# Reading a nanobody interface on a DUF4258 protein

The target is a DUF4258 domain-containing protein: MIIKNIKLAVEMNQIIVSRHAKEEAEADNLRLEEILNSVSNGEIIENYDDDKPYPSCLIYGDNKKQEPIHSVWAYNEDTGYAVLITVYRPSPEKWINWRTRRKTT

The starting binder is a nanobody of 125 residues: EVQLVESGGGVVQPGGSLRLSCAASGFPFSFTALYWYRQAAGIERELIAYISYKGKTSYVDSVKGRFTISRDNSENTMYLQMNSLRAEDTGLYYCARPQFIIIDPDPHDPRFYHWGQGTLVTVSS

Here is the predicted structure of the unmutated complex.
């Protein structure tokens, strides 16, 4: 997954928010604006190439308050739309430097 | 603001041809997929053709081989060449693009598109 495509779609406001992503954003008190800001300066930290129907990726970035946000995205090459699959505020108990999963045990 | 302005409709005989235009502004035209829809009286709008931002095209079966969608990114204009027109092609023709940000979409819901005003095509003998 090439992050340039997702960043371009965000810049062009060509964005689909899934129902699940909307619910997760509400649960974590994340506004769409701050999620999109985090993607614009973000980086891919995991790829989910086996996801169906579309491959997806996990992007880490900060909102304007420098708070970390994790968002999962797919990209539709025909329409040029990025699809927000889910989003959350990462826990420092589960993530090292917001990028690497801690061991579960 | 997004603007989509269709033109080129008119009255033609069966077997005739028309070329529709959709002049667009207010968005990055070169990076947006575009659609032609039509609406006969008393019927909901139906998709007839689309063109991806990279130029890939698709058509519903009823217009395949007769209609050709194209785009000119330097003029911010999409076209629909309609040949071998039939009475059932009569209707109001709309160009469309998806809304910018779409939450929980239904691809058949007209609220998820920006629409032009439509241009009327009448095929009658």
């Amino acid at each position: 997954m090439i992050i340039k495509n997702i960043k371009l779609a965000v810049e062009m406001n060509q964005i689909i928010v899934s129902r699940h992503a909307k619910e997760e954003a509400e649960a974590d008190n994340l506004r769409l604006e701050e999620i999109l800001n985090s993607v614009s300066n973000g980086e891919i930290i995991e790829n989910y190439d086996d996801d169906k129907p579309y491959p997806s990726c996990l992007i880490y970035g900060d909102n304007k308050k420098q708070e970390p946000i994790h968002s999962v995205w797919a990209y539709n090459e025909d329409t040029g739309y990025a699809v927000l699959i889910t989003v959350y505020r990462p826990s420092p108990e589960k993530w090292i430097n917001w990028r690497t999963r801690r061991k579960t045990t | 603001e997004v603007q989509l302005v269709e033109s080129g409709g008119g009255v033609v005989q069966p077997g005739g041809s028309l070329r529709l235009s959709c002049a667009a502004s207010g968005f990055p035209f070169s990076f947006t997929a575009l659609y032609w829809y039509r609406q006969a009286a008393g019927i909901e709008r139906e998709l007839i053709a689309y063109i991806s931002y990279k130029g890939k095209t698709s058509y519903v079966d009823s217009v395949k081989g007769r209609f050709t969608i194209s785009r000119d990114n330097s003029e911010n204009t999409m076209y629909l060449q309609m040949n071998s027109l039939r009475a059932e092609d009569t209707g109001l023709y709309y160009c469309a693009r998806p809304q910018f940000i779409i939450i929980d979409p239904d691809p058949h819901d007209p609220r998820f598109y920006h629409w032009g005003q439509g241009t009327l095509v009448t095929v009658s003998s």

Residues are numbered sequentially along each chain, without an antibody numbering scheme. The binder's CDR3 loop runs beside the target strand I15 to V17, pairing with it through backbone hydrogen bonds. CDR1 meets the target's helical L8 and M12 and nearby Q14, while CDR2 faces the target loop around D78 and T79.

All structures and binding changes here are computer predictions, and none is measured. Each trial makes one substitution in the parent, meaning the best design so far.

## CDR3 and the target strand

The first trial is P105L, replacing a proline that rests against target I16. In silico, affinity declines relative to the parent. The variant has no reliable bound structure, but leucine may give up proline's backbone rigidity without adding useful packing.

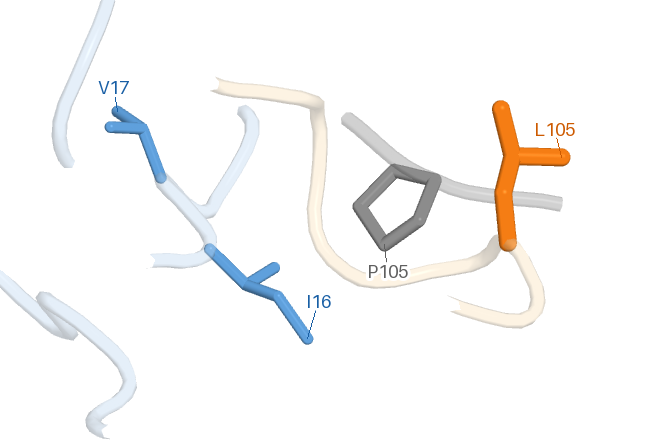
P105L is shown by target I16 and I16's neighbour V17, with the old side chain gray, the new one orange and target residues blue. In every panel, a dashed line is a polar contact in that particular model; the text counts only contacts that most of the models share.

D104F replaces an aspartate that pairs its backbone with target V17 and lies against R19. This variant is predicted to be a weaker binder than the parent. Its placement is uncertain, though an acid plausibly suits the positively charged R19 better than phenylalanine does.

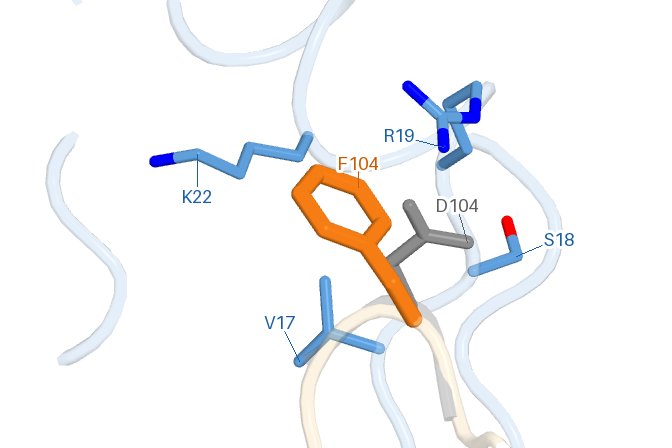
D104F is shown with target V17, S18, R19 and K22.

P98R changes a proline that touches target Y81 and hydrogen-bonds to it through the backbone. Honestly, the modelled mutant looks like a step backward. No clear binding geometry emerges, perhaps because a long, flexible arginine cannot hold the loop against Y81 as proline does.

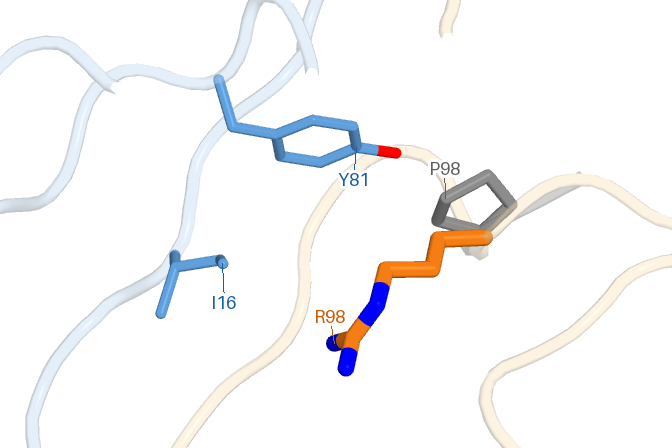
P98R is shown with target I16 and Y81.

I102T alters an isoleucine whose backbone bonds to target I15 and V17 while its side chain covers I16. Relative to the parent, it makes the predicted interaction much weaker. The variant cannot be placed reliably. Threonine also suits strands, so the likely cost is lost hydrophobic surface.

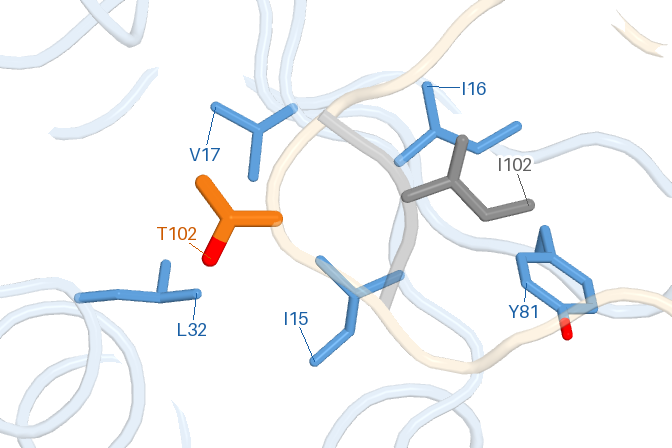
I102T is laid onto the parent's pose, with target I15, I16, V17, L32 and Y81.

P105Y returns to the proline beside target I16. This variant's computed affinity is far higher than the parent's. Tyrosine keeps the same partner, and its broad ring may cover I16 better than either proline or leucine. P105Y is carried forward.

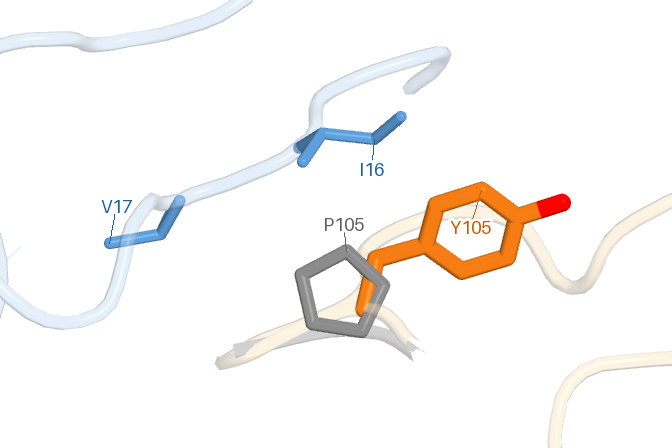
P105Y is shown with target I16 and V17.

I101L changes an isoleucine that, in this parent, contacts target N13 and I15. The variant probably binds much worse, going by the prediction. Leucine touches I15 and L32 but loses N13, suggesting that the position of the side chain's branch matters even when size is unchanged.

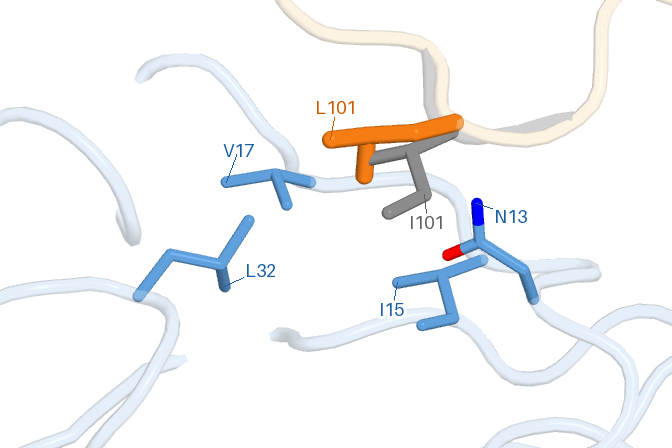
I101L is shown with target N13, I15, V17 and L32.

## Around the target's D78 and T79

Y35T replaces a CDR1 tyrosine that only grazes target T79. In silico, affinity falls below the parent's. Threonine makes no lasting contact with the target. So faint a lost contact hardly explains the result, and the ring may instead support the binder's own loops.

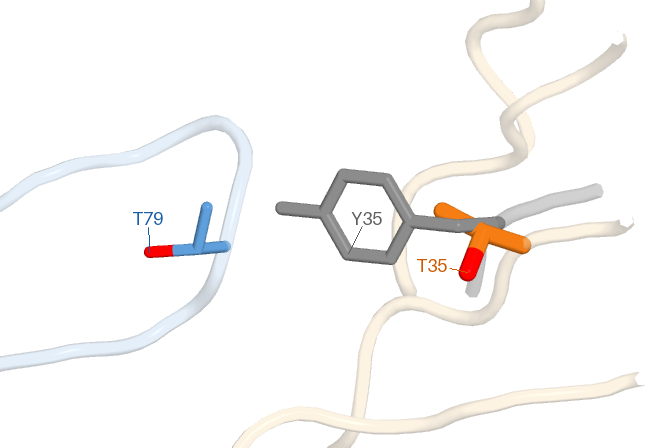
Y35T is shown with target T79.

S52E changes a CDR2 serine tucked against target D78. The variant is expected to be a far weaker binder than the parent. Its bound arrangement is unresolved, but glutamate would bring both bulk and negative charge up to an aspartate, a likely source of repulsion.

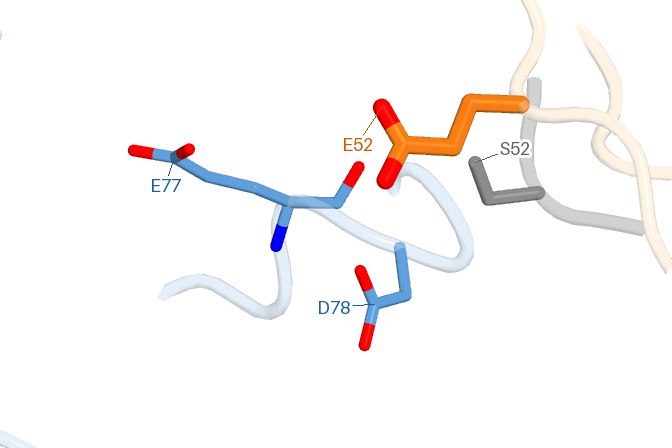
S52E is shown with target E77 and D78.

## Along the target's N13 to I16

F100P replaces a CDR3 phenylalanine that leans on target N13 and shares a backbone hydrogen bond with I15. Frankly, the prediction looks like a large step backward. There is no dependable structure to inspect, although losing the ring and constraining the backbone could both contribute.

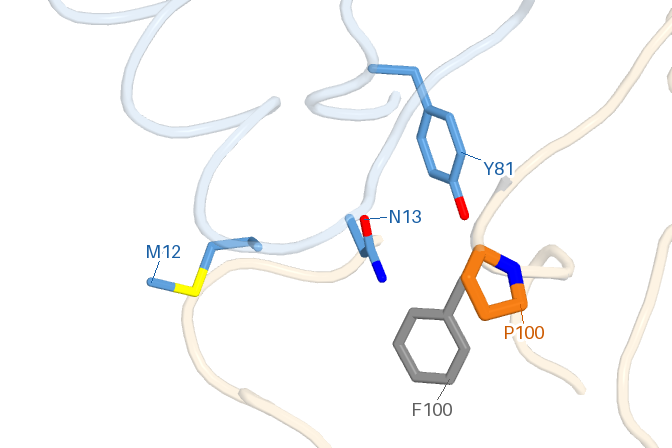
F100P is shown with target M12, N13 and Y81.

Y105H swaps the tyrosine on target I16 for another aromatic residue. Compared with the parent, it makes the modelled interaction much weaker. The binder's position becomes uncertain. Histidine is smaller and more polar, which fits the idea that I16 favors a broad, largely nonpolar ring.

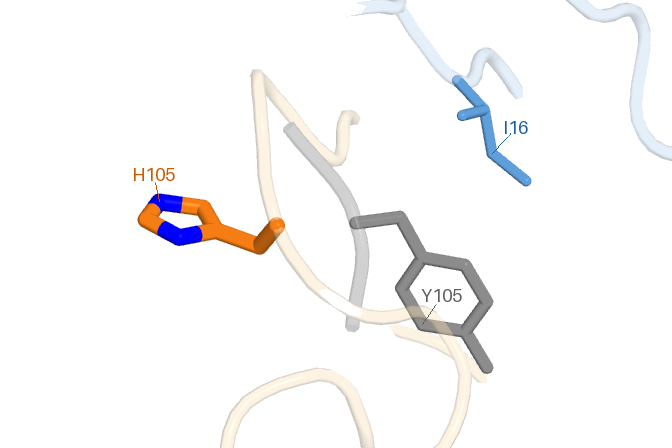
Y105H is shown with target I16.

T32S removes a methyl group from a CDR1 threonine that hydrogen-bonds to target Q14. Predicted affinity comes out higher than the parent's. Serine only brushes Q14, so the contacts do not explain the gain, though a smaller residue may fit more easily. T32S joins P105Y in the parent.

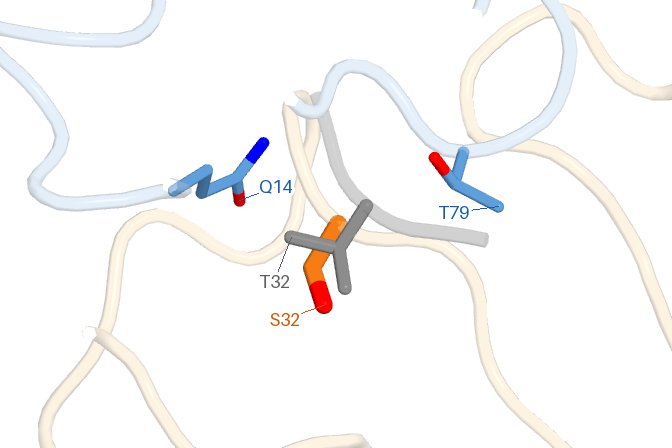
T32S is shown with target Q14 and T79.

F100I revisits the phenylalanine that contacts target N13 and pairs with the I15 backbone. The variant probably binds far worse, as modelled. It settles into no convincing arrangement. Hydrophobicity alone seems insufficient here, and the flat ring may be what suits N13.

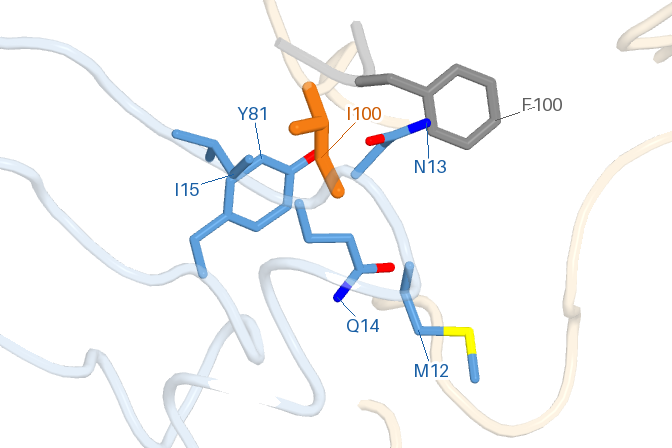
F100I is laid onto the parent's pose, with target M12, N13, Q14, I15 and Y81.

F100P is now tried in the parent carrying S32, where phenylalanine has the same contacts with target N13 and I15. In silico, affinity drops sharply. Proline keeps both contacts, and binder Y50 gains one with target D78. However, binder S52 leaves D78, binder Y53 leaves T79, and binder R97 loses its hydrogen bond to Y81. As with isoleucine, removing the ring may disturb how the whole binder sits.

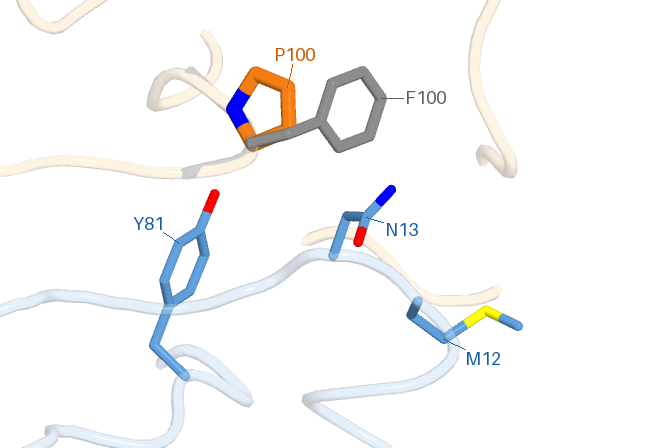
F100P is shown with target M12, N13 and Y81.

## The CDR1 and CDR2 side

S32I enlarges the serine that lightly touches target Q14. This variant is a weaker predicted binder than the parent. Isoleucine contacts target Q14 and Y81, and binder A33 gains a backbone hydrogen bond with target T79. Added contacts need not mean a better fit, and the bulk may crowd this spot.

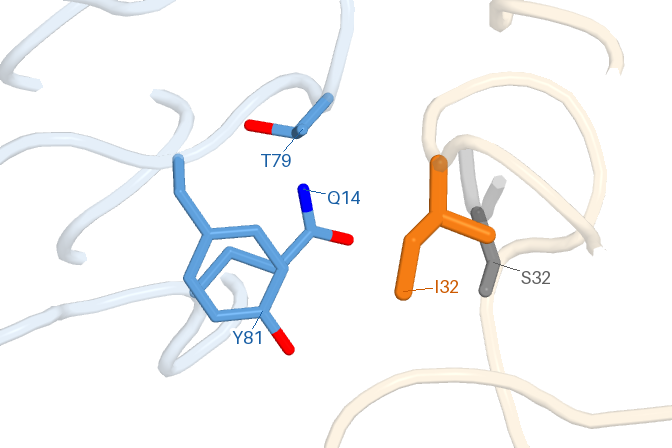
S32I is shown with target Q14, T79 and Y81.

K56S removes a CDR2 lysine that forms a salt bridge with target D78. Honestly, the computed result looks like a wash. Serine has no steady partner on the target, suggesting that the bridge adds little, as is common for charge pairs exposed to water. The parent keeps K56.

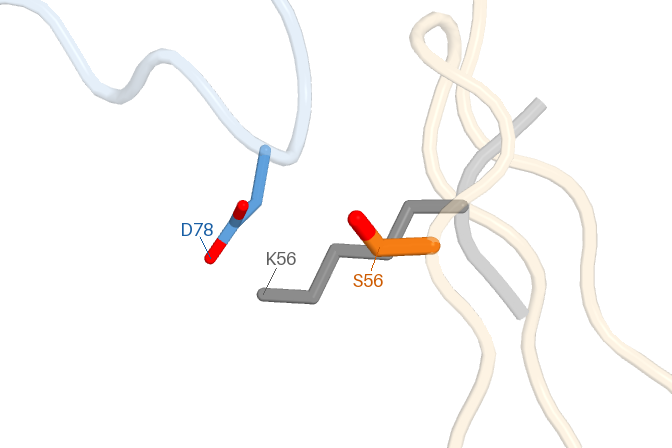
K56S is shown with target D78.

S32D puts an acid in place of the serine skimming target Q14. Relative to the parent, it makes the predicted interaction far weaker. No trustworthy complex results. Aspartate is fairly small, so the cost may lie in stripping water from its charge in a tight space.

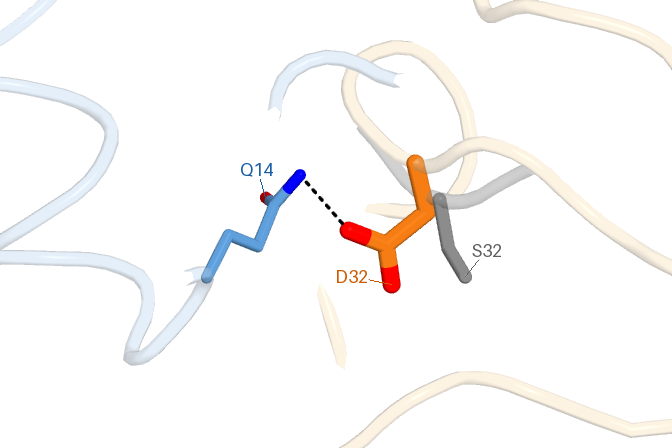
S32D is shown with target Q14.

F31R replaces a CDR1 phenylalanine that sits on target L8 and M12, with its backbone bonded to Q14. The variant's computed affinity is higher than the parent's. Arginine keeps those contacts and adds hydrogen bonds to target N5 and Y75. Binder Y53 also gains packing against target E77 and D78, plus a backbone bond with D78. Arginine's carbon chain probably stands in for the ring while its tip reaches polar partners. F31R is kept.

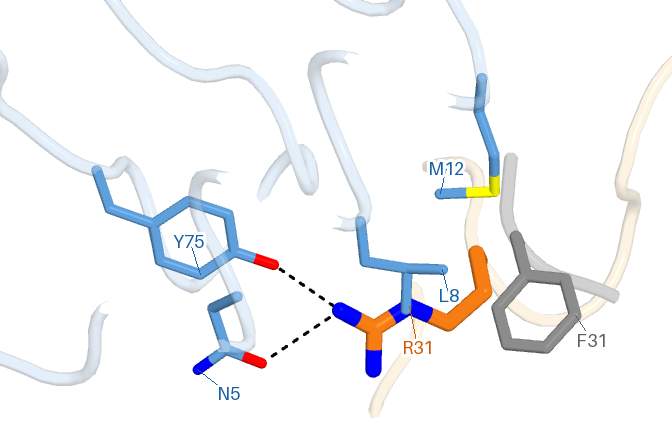
F31R is shown with target N5, L8, M12 and Y75.

## The whole interface

The best design in the series carries F31R/T32S/P105Y and is predicted to bind far better than the start, with a confidently modelled interface.

Its sequence is: EVQLVESGGGVVQPGGSLRLSCAASGFPFSRSALYWYRQAAGIERELIAYISYKGKTSYVDSVKGRFTISRDNSENTMYLQMNSLRAEDTGLYYCARPQFIIIDYDPHDPRFYHWGQGTLVTVSS

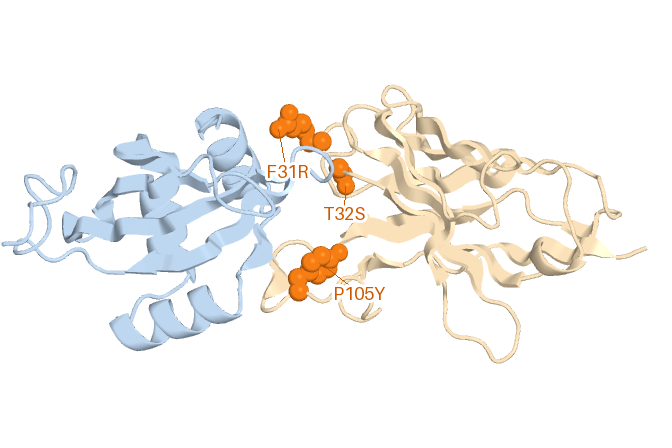
The final complex has the target in pale blue and the binder in pale orange, with side chains that differ from the start as orange spheres.

The predictions favor a CDR3 that pairs its backbone with the target's I15 to V17 strand and presents particular side chain shapes along it. On the binder, that means proline at 98, phenylalanine at 100, isoleucines at 101 and 102, aspartate at 104 beside target R19, and tyrosine at 105 over target I16.

In CDR1, they favor arginine at 31, which serves both the nonpolar and polar parts of the target helix, and a small, neutral serine at 32. In CDR2, Y53 holds the target loop around D78 with a compact S52 beside it, while the K56 salt bridge appears dispensable.

The predictions argue against glutamate at binder position 52, bulk or negative charge at 32, and loss of the ring at 35 or 100. Even conservative substitutions in CDR3 deserve caution, since I101L and Y105H each carry a large predicted cost.